The binder covers a mostly helical surface of its target, where leucines, isoleucines and phenylalanines lie among scattered charged side chains. That target is ABC-three component system middle component 7, from Actinomycetes, and the binder is a 93-residue minibinder with five helices.

Target sequence: MRFPNKLYPFSESTLALFAPILTILEAEPVSISELRVRLDNPAIEDLLDALTALFALKQINVDSTTGVIVRAR

Starting design: SERRELFIRQLEELAREAGVDPAAARRRAERHLDVASDDPARQPRELFARMVADQLEREAPGDLSPEEKERYVRENKDEGLDALVERYRRARQ

The predicted pose of the binder on its target:
Amino acid sequence: MRFPNKLYPFSESTLALFAPILTILEAEPVSISELRVRLDNPAIEDLLDALTALFALKQINVDSTTGVIVRAR
Amino acid sequence: SERRELFIRQLEELAREAGVDPAAARRRAERHLDVASDDPARQPRELFARMVADQLEREAPGDLSPEEKERYVRENKDEGLDALVERYRRARQ
């Protein structure tokens, strides 16, 4: 494996947020505040980094009318 | 784009609610998003691998030459996100 644990740039907590975020959003759009609560208030820098990475990877988006976060599609 | 700005505003609001400097949150998000926007041929996996290399450099300053950083990005761009998804699938069993 080319990814030993210390090679991940984010804390393991940041990377650990990718899958739960996508799982929540597959079920329904949610506000960013609700997402934070459902994730059990993770460290804010980890959440910011995870959301930015997923948006850049085109996995999530924002609804222009409501401002909620949606699974991209 | 309009969606990018709206998204960044959501991150600023999250930062504000958490007591973190919203301007710092915006700058960090813009940096990552500008990289993706300025090179439309760049794959999202390369962005992920570059984020990995940046963190490694922060954890062990001086252990990663610029040449080694670029090699790491090149070698890992295709496996970073796929490996994470696979770990998630296993954990959900």
């Amino acid at each position: 494996m080319r990814f030993p644990n210390k090679l991940y740039p984010f804390s393991e907590s940041t990377l650990a947020l990718f899958a739960p975020i996508l799982t929540i959003l597959e079920a329904e759009p949610v506000s960013i505040s609700e997402l934070r609560v459902r994730l059990d208030n993770p460290a804010i820098e980890d959440l910011l980094d995870a959301l930015t990475a997923l948006f850049a990877l085109k996995q999530i988006n924002v609804d222009s009318t409501t401002g909620v976060i949606v699974r991209a599609r | 784009s309009e969606r990018r700005e709206l998204f960044i505003r959501q991150l600023e609001e999250l930062a504000r609610e958490a007591g973190v400097d919203p301007a710092a949150a915006r700058r960090r998000a813009e940096r990552h998003l500008d990289v993706a926007s300025d090179d439309p041929a760049r794959q999202p996996r390369e962005l992920f691998a570059r984020m990995v290399a940046d963190q490694l450099e922060r954890e062990a300053p001086g252990d990663l030459s610029p040449e080694e950083k670029e090699r790491y990005v090149r070698e890992n761009k295709d496996e970073g996100l796929d490996a994470l998804v696979e770990r998630y699938r296993r954990a959900r069993q």

Every structure here is a model, and each verdict on whether binding rises, falls or holds comes from computation, not measurement.

What happens with A18E + N76W, given that the binder's Ala18 rests against target Ile44 and its Asn76 has no lasting partner? The pair is predicted to be neutral, so the starting design remains the current lead. Glu18 adds a salt bridge to target Arg36 and Trp76 reaches target Leu15, but the binder shifts and gives up contacts with target Ile60 and Phe10. The gains and losses may cancel.

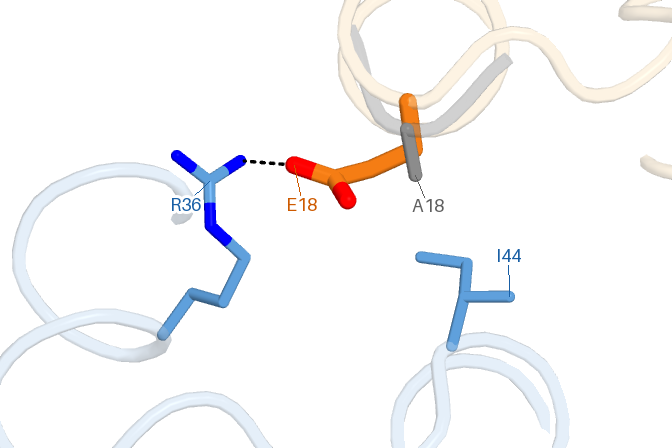
A18E beside target Arg36 and Ile44, with the old side chain in gray, the new one in orange and target residues in blue. Dashes in these pictures mark polar contacts in a single prediction; the text follows the consensus of the predictions, so the two can differ.

Does L56M matter, when the binder's Leu56 in helix 3 only grazes target Lys6? Computed binding stays about the same, and the replacement is set aside. Methionine settles against target Tyr8 in a shifted pose, while binder Met51 leaves target Phe10, perhaps an even exchange.

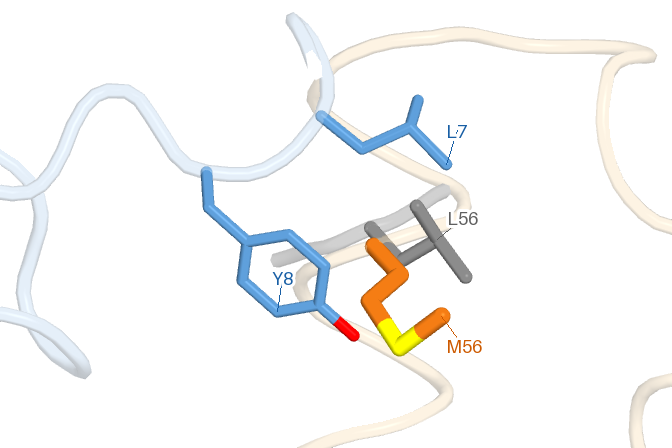
L56M with target Leu7 and Tyr8, the old binder laid onto the new pose.

What about E13R + K77F, at a helix 1 position and a loop position that both lack a steady hold on the target? This design is predicted to bind more tightly and becomes the current lead. The binder shifts, Phe77 meets target Leu57, and Arg13 just brushes target Ile32 and Ser33. The new hydrophobic contact is a plausible cause, though the trial cannot separate the two replacements.

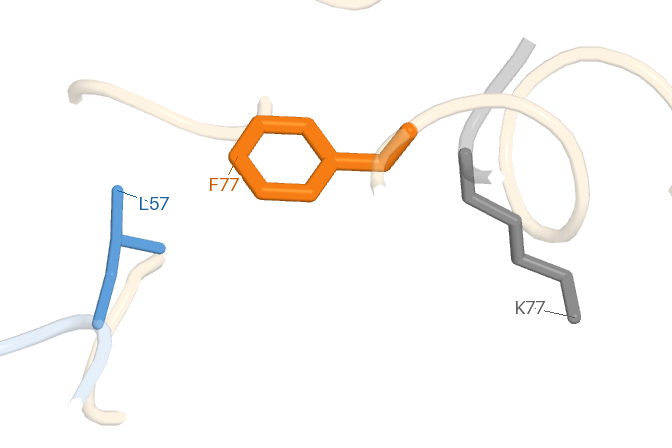
K77F with target Leu57, the old binder superposed on the new pose.

How does P44E fare, where the binder's proline in helix 3 leans on target Leu57? It is expected to enhance affinity and is carried forward. Glu44 still touches Leu57, and in the adjusted pose binder Leu47 joins it there, while binder Met51 reaches target Thr14 and Phe18. Removing proline's backbone constraint may let the helix seat more comfortably.

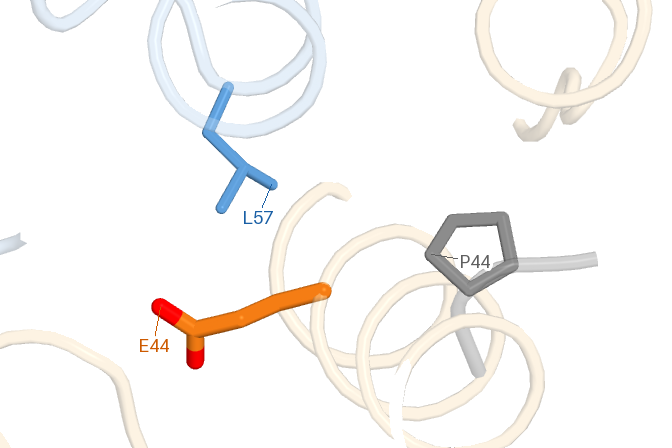
P44E with target Leu57, the old binder laid onto the new pose.

What follows from A18F + L47Y, with binder Ala18 against target Ile44 and binder Leu47 against target Ala53 and Leu57? Computed binding goes down sharply, and neither is kept. Phe18 adds target Arg36, while Tyr47 trades target Leu57 for Ala56 and the pose moves. One or both rings may be too bulky for their sites.

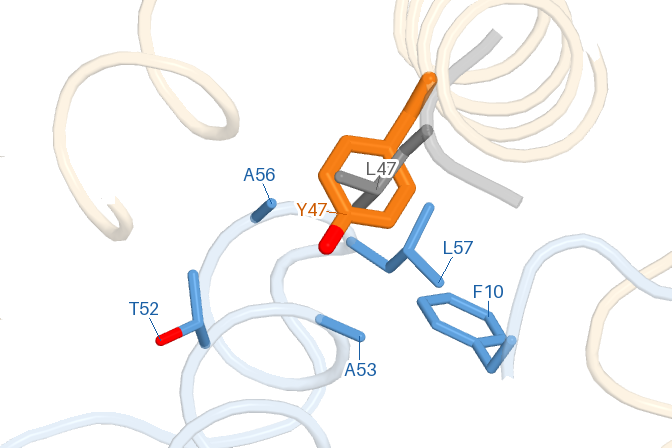
L47Y among target Phe10, Thr52, Ala53, Ala56 and Leu57.

And L47W alone, replacing that same leucine on target Ala53 and Leu57? It is predicted to impair binding, so leucine stays. Tryptophan touches target Ala56 and Leu57 but leaves Ala53, and nearby binder Phe48 loses Leu57. Neither aromatic tried here reproduces leucine's contacts, which suggests a space suited to a smaller aliphatic side chain.

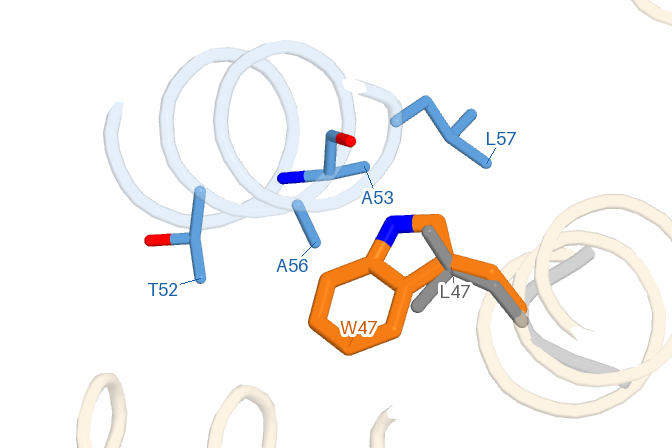
L47W with target Thr52, Ala53, Ala56 and Leu57.

What does D63G + R71E do, when the binder's loop residue Asp63 merely skims target Tyr8 and its Arg71 in helix 4 skims target Phe3? The pair is predicted to be deleterious and is dropped. Neither new residue holds the target, and helix 3 loses contacts with target Phe10, Asp49 and Leu57. A looser loop or the altered charge could be responsible, but the contacts do not settle it.

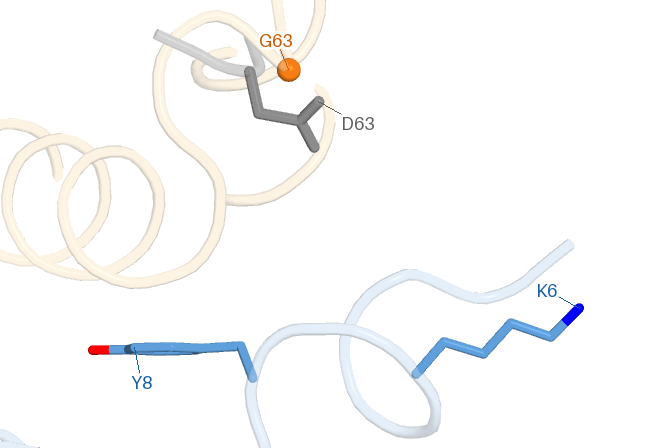
D63G near target Lys6 and Tyr8.

Where does R28Y + L84I lead, given that binder Arg28 in helix 2 touches target Glu45 and forms a salt bridge with Asp49, while binder Leu84 in helix 5 lies on target Leu15 and Phe18? The design is predicted to bind more weakly, and the current lead stands. Tyr28 hydrogen-bonds to Asp49 without balancing its charge, and Ile84 scarcely reaches Leu15. Either the lost ion pair or the thinner packing could explain the result.

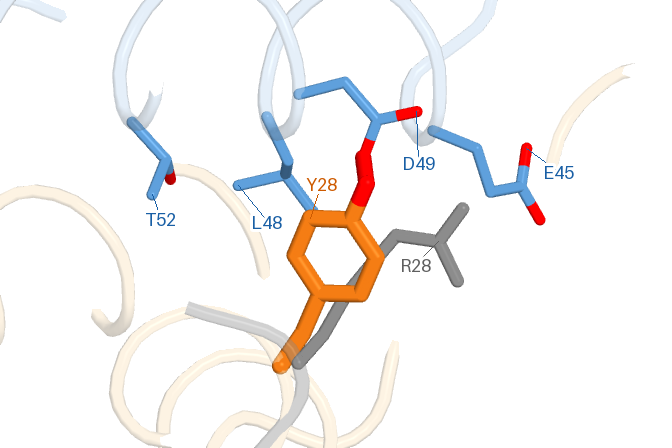
R28Y with target Glu45, Leu48, Asp49 and Thr52.

What does L56M do now that binder Leu56 lies against target Tyr8 and Phe10, with a backbone hydrogen bond to Tyr8? This time it is predicted to improve binding greatly, and it joins the current lead. Met56 lies along target Lys6 as the binder repositions. Binder Gln43 gains a hydrogen bond to the backbone of target Ala56 and a contact with Leu57, and binder Leu14 gains target Leu48, although some helix 3 contacts go. Since the same replacement was neutral earlier, its value probably depends on the pose that the intervening changes allow.

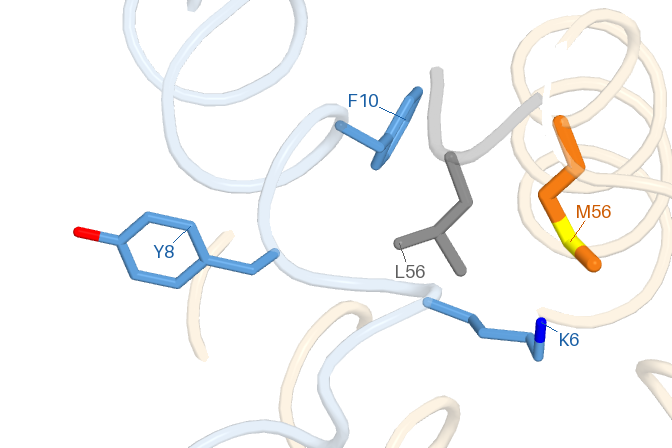
L56M with target Lys6, Tyr8 and Phe10.

How about V52Q + F77L, where binder Val52 in helix 3 touches target Leu7 and Phe10, and binder Phe77 now covers target Pro4, Lys6 and Leu7? Together they are expected to reduce affinity and are not adopted. Gln52 retains only Phe10, Leu77 finds no steady partner, and binder Gln55 and Met56 lose target Phe10 and Lys6 respectively. Hydrophobic cover of the target's N-terminal stretch seems to matter, though the blame cannot be divided.

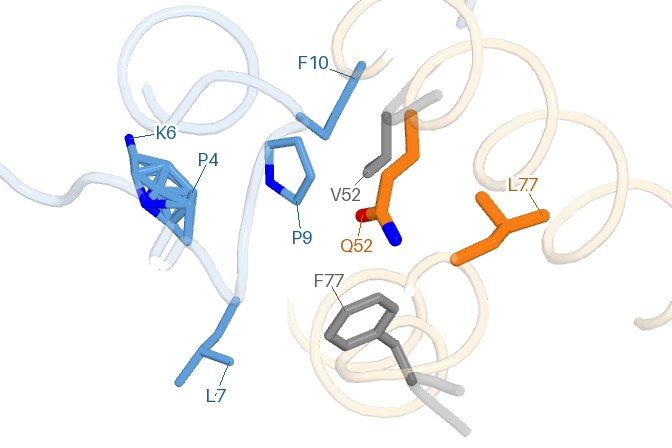
V52Q + F77L with target Pro4, Lys6, Leu7, Pro9 and Phe10.

What comes of L33F, at a binder leucine in helix 2 that sits against target Thr52, Phe55 and Ala56? It is predicted to be strongly deleterious, so Leu33 remains. The ring touches the same residues, yet the pose shifts and binder Phe48 and Met51 both leave target Phe10. Extra bulk at an already filled site probably levers the binder out of place.

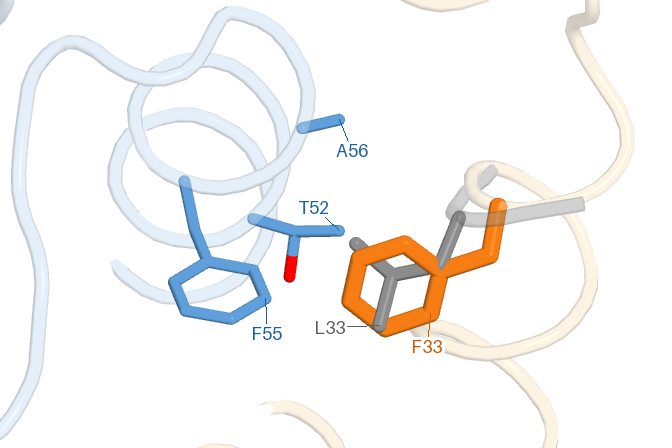
L33F against target Thr52, Phe55 and Ala56.

Does L81R make a difference, when binder Leu81 in helix 5 has only a glancing contact with target Leu7? Computed binding goes down steeply, and the replacement is discarded. Arg81 engages nothing steadily on the target, while binder Gln43 loses target Leu57 and binder Phe48 loses target Phe10. The leucine may support the binder's own packing, a job poorly suited to a charged side chain.

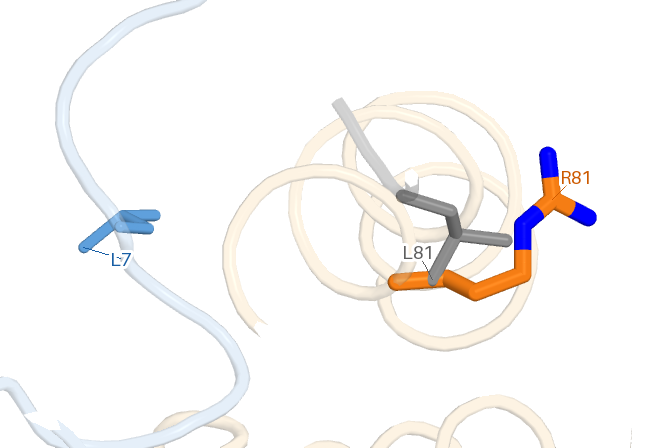
L81R near target Leu7.

What of G80M next door, where the binder's glycine lightly touches target Phe3, Pro4 and Leu7? It is predicted to impair binding, and glycine is retained. Methionine makes no lasting target contact, and helix 3 loses contacts with target Phe10 and Leu7. Having no side chain here may be what permits a close approach.

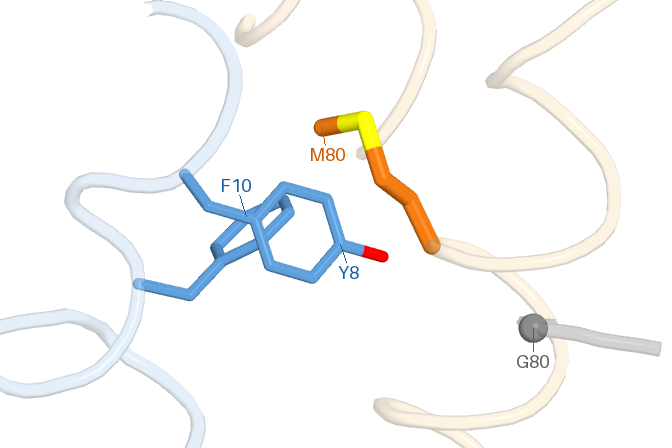
G80M with target Tyr8 and Phe10, the old binder overlaid on the new pose.

How does the design respond to R87P, given that binder Arg87 hydrogen-bonds to the backbone of target Ser11, forms a salt bridge with Glu12 and rests on Leu15? It is predicted to bind far more weakly, so arginine stays. Proline makes none of those interactions and, lacking a backbone NH, probably disturbs helix 5 as well.

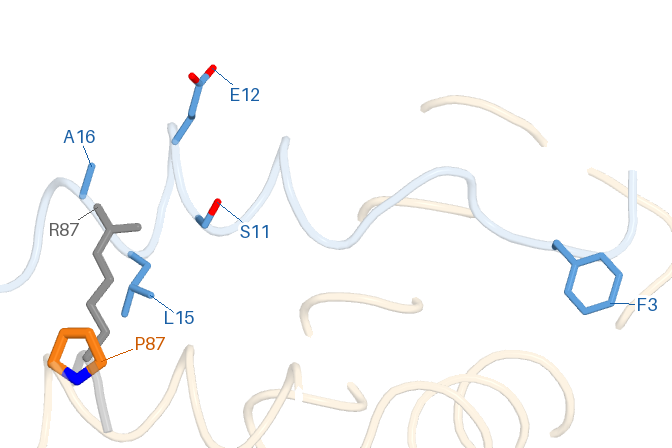
R87P with target Phe3, Ser11, Glu12, Leu15 and Ala16.

What is the effect of Q43L, where binder Gln43 in helix 3 touches target Leu57 and hydrogen-bonds to the backbone of Ala56? It is expected to reduce affinity severely and is left out. Leucine keeps the Leu57 contact, but its side chain cannot make the hydrogen bond, and the shifted helix loses contacts with target Phe10 and Lys6. That directional bond likely helps hold the helix in register.

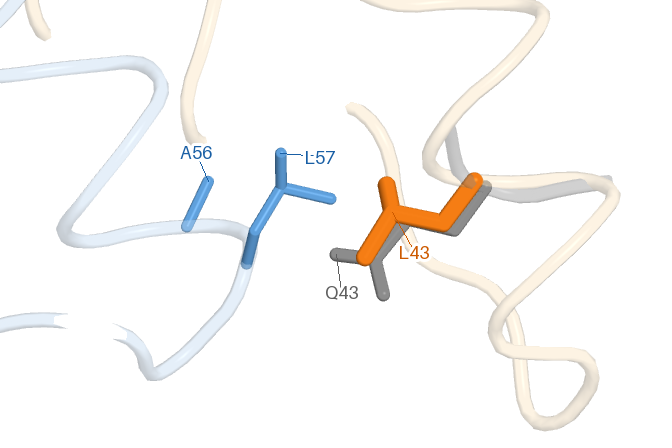
Q43L with target Ala56 and Leu57.

And H32R + M51Y, when binder His32 in helix 2 hardly reaches target Asp49 and Thr52, and binder Met51 nestles among target Phe10, Asp49 and Ala53? Computed binding goes down by a wide margin, leaving the current lead unchanged. Arg32 forms a salt bridge with Asp49 and touches Phe10 and Thr52, but Tyr51 lies on target Leu15 instead, and binder Gln43 loses its hold as the pose moves. The added ion pair apparently cannot offset the rearrangement, whichever replacement causes it.

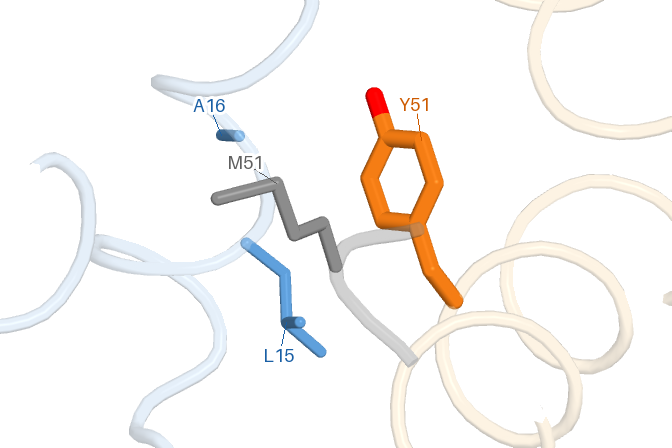
M51Y with target Leu15 and Ala16, the old binder laid onto the new pose.

The best design overall carries E13R + P44E + L56M + K77F. It is predicted to bind far more tightly than the starting design, and its interface is modelled with confidence.

Final design: SERRELFIRQLERLAREAGVDPAAARRRAERHLDVASDDPARQERELFARMVADQMEREAPGDLSPEEKERYVRENFDEGLDALVERYRRARQ

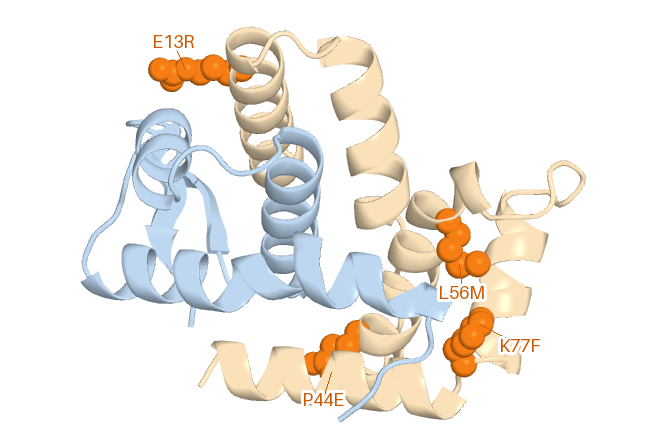
The whole final complex, with the target in pale blue, the binder in pale orange and the side chains that differ from the start as orange spheres.

So what does this target want from a binder? The predictions favor broad hydrophobic cover with side chains of fitting size. The binder's Phe7, Leu11 and Leu14, never varied here, cover the patch around target Leu48 and Leu51. Leucines at binder positions 33 and 47 suit the stretch from target Thr52 to Leu57, and binder Phe48, Met51, Val52 and Leu84 gather around target Phe10, where many of the weaker-scoring models lose contact. Toward the target's N-terminus, the favored design places Met56 and Phe77, although methionine helps only in the later setting and phenylalanine was never tested alone. At binder position 44, glutamate is preferred to proline.

The predictions also favor polar anchors around this packing: binder Gln43 to the backbone of target Ala56, binder Arg87 to target Ser11 and Glu12, and, less certainly, binder Arg28 to target Asp49. In the binder they disfavor aromatic rings at 33 and 47, a long side chain at 80, arginine at 81, proline at 87, and trading the hydrogen bond at 43 for hydrophobic contact alone.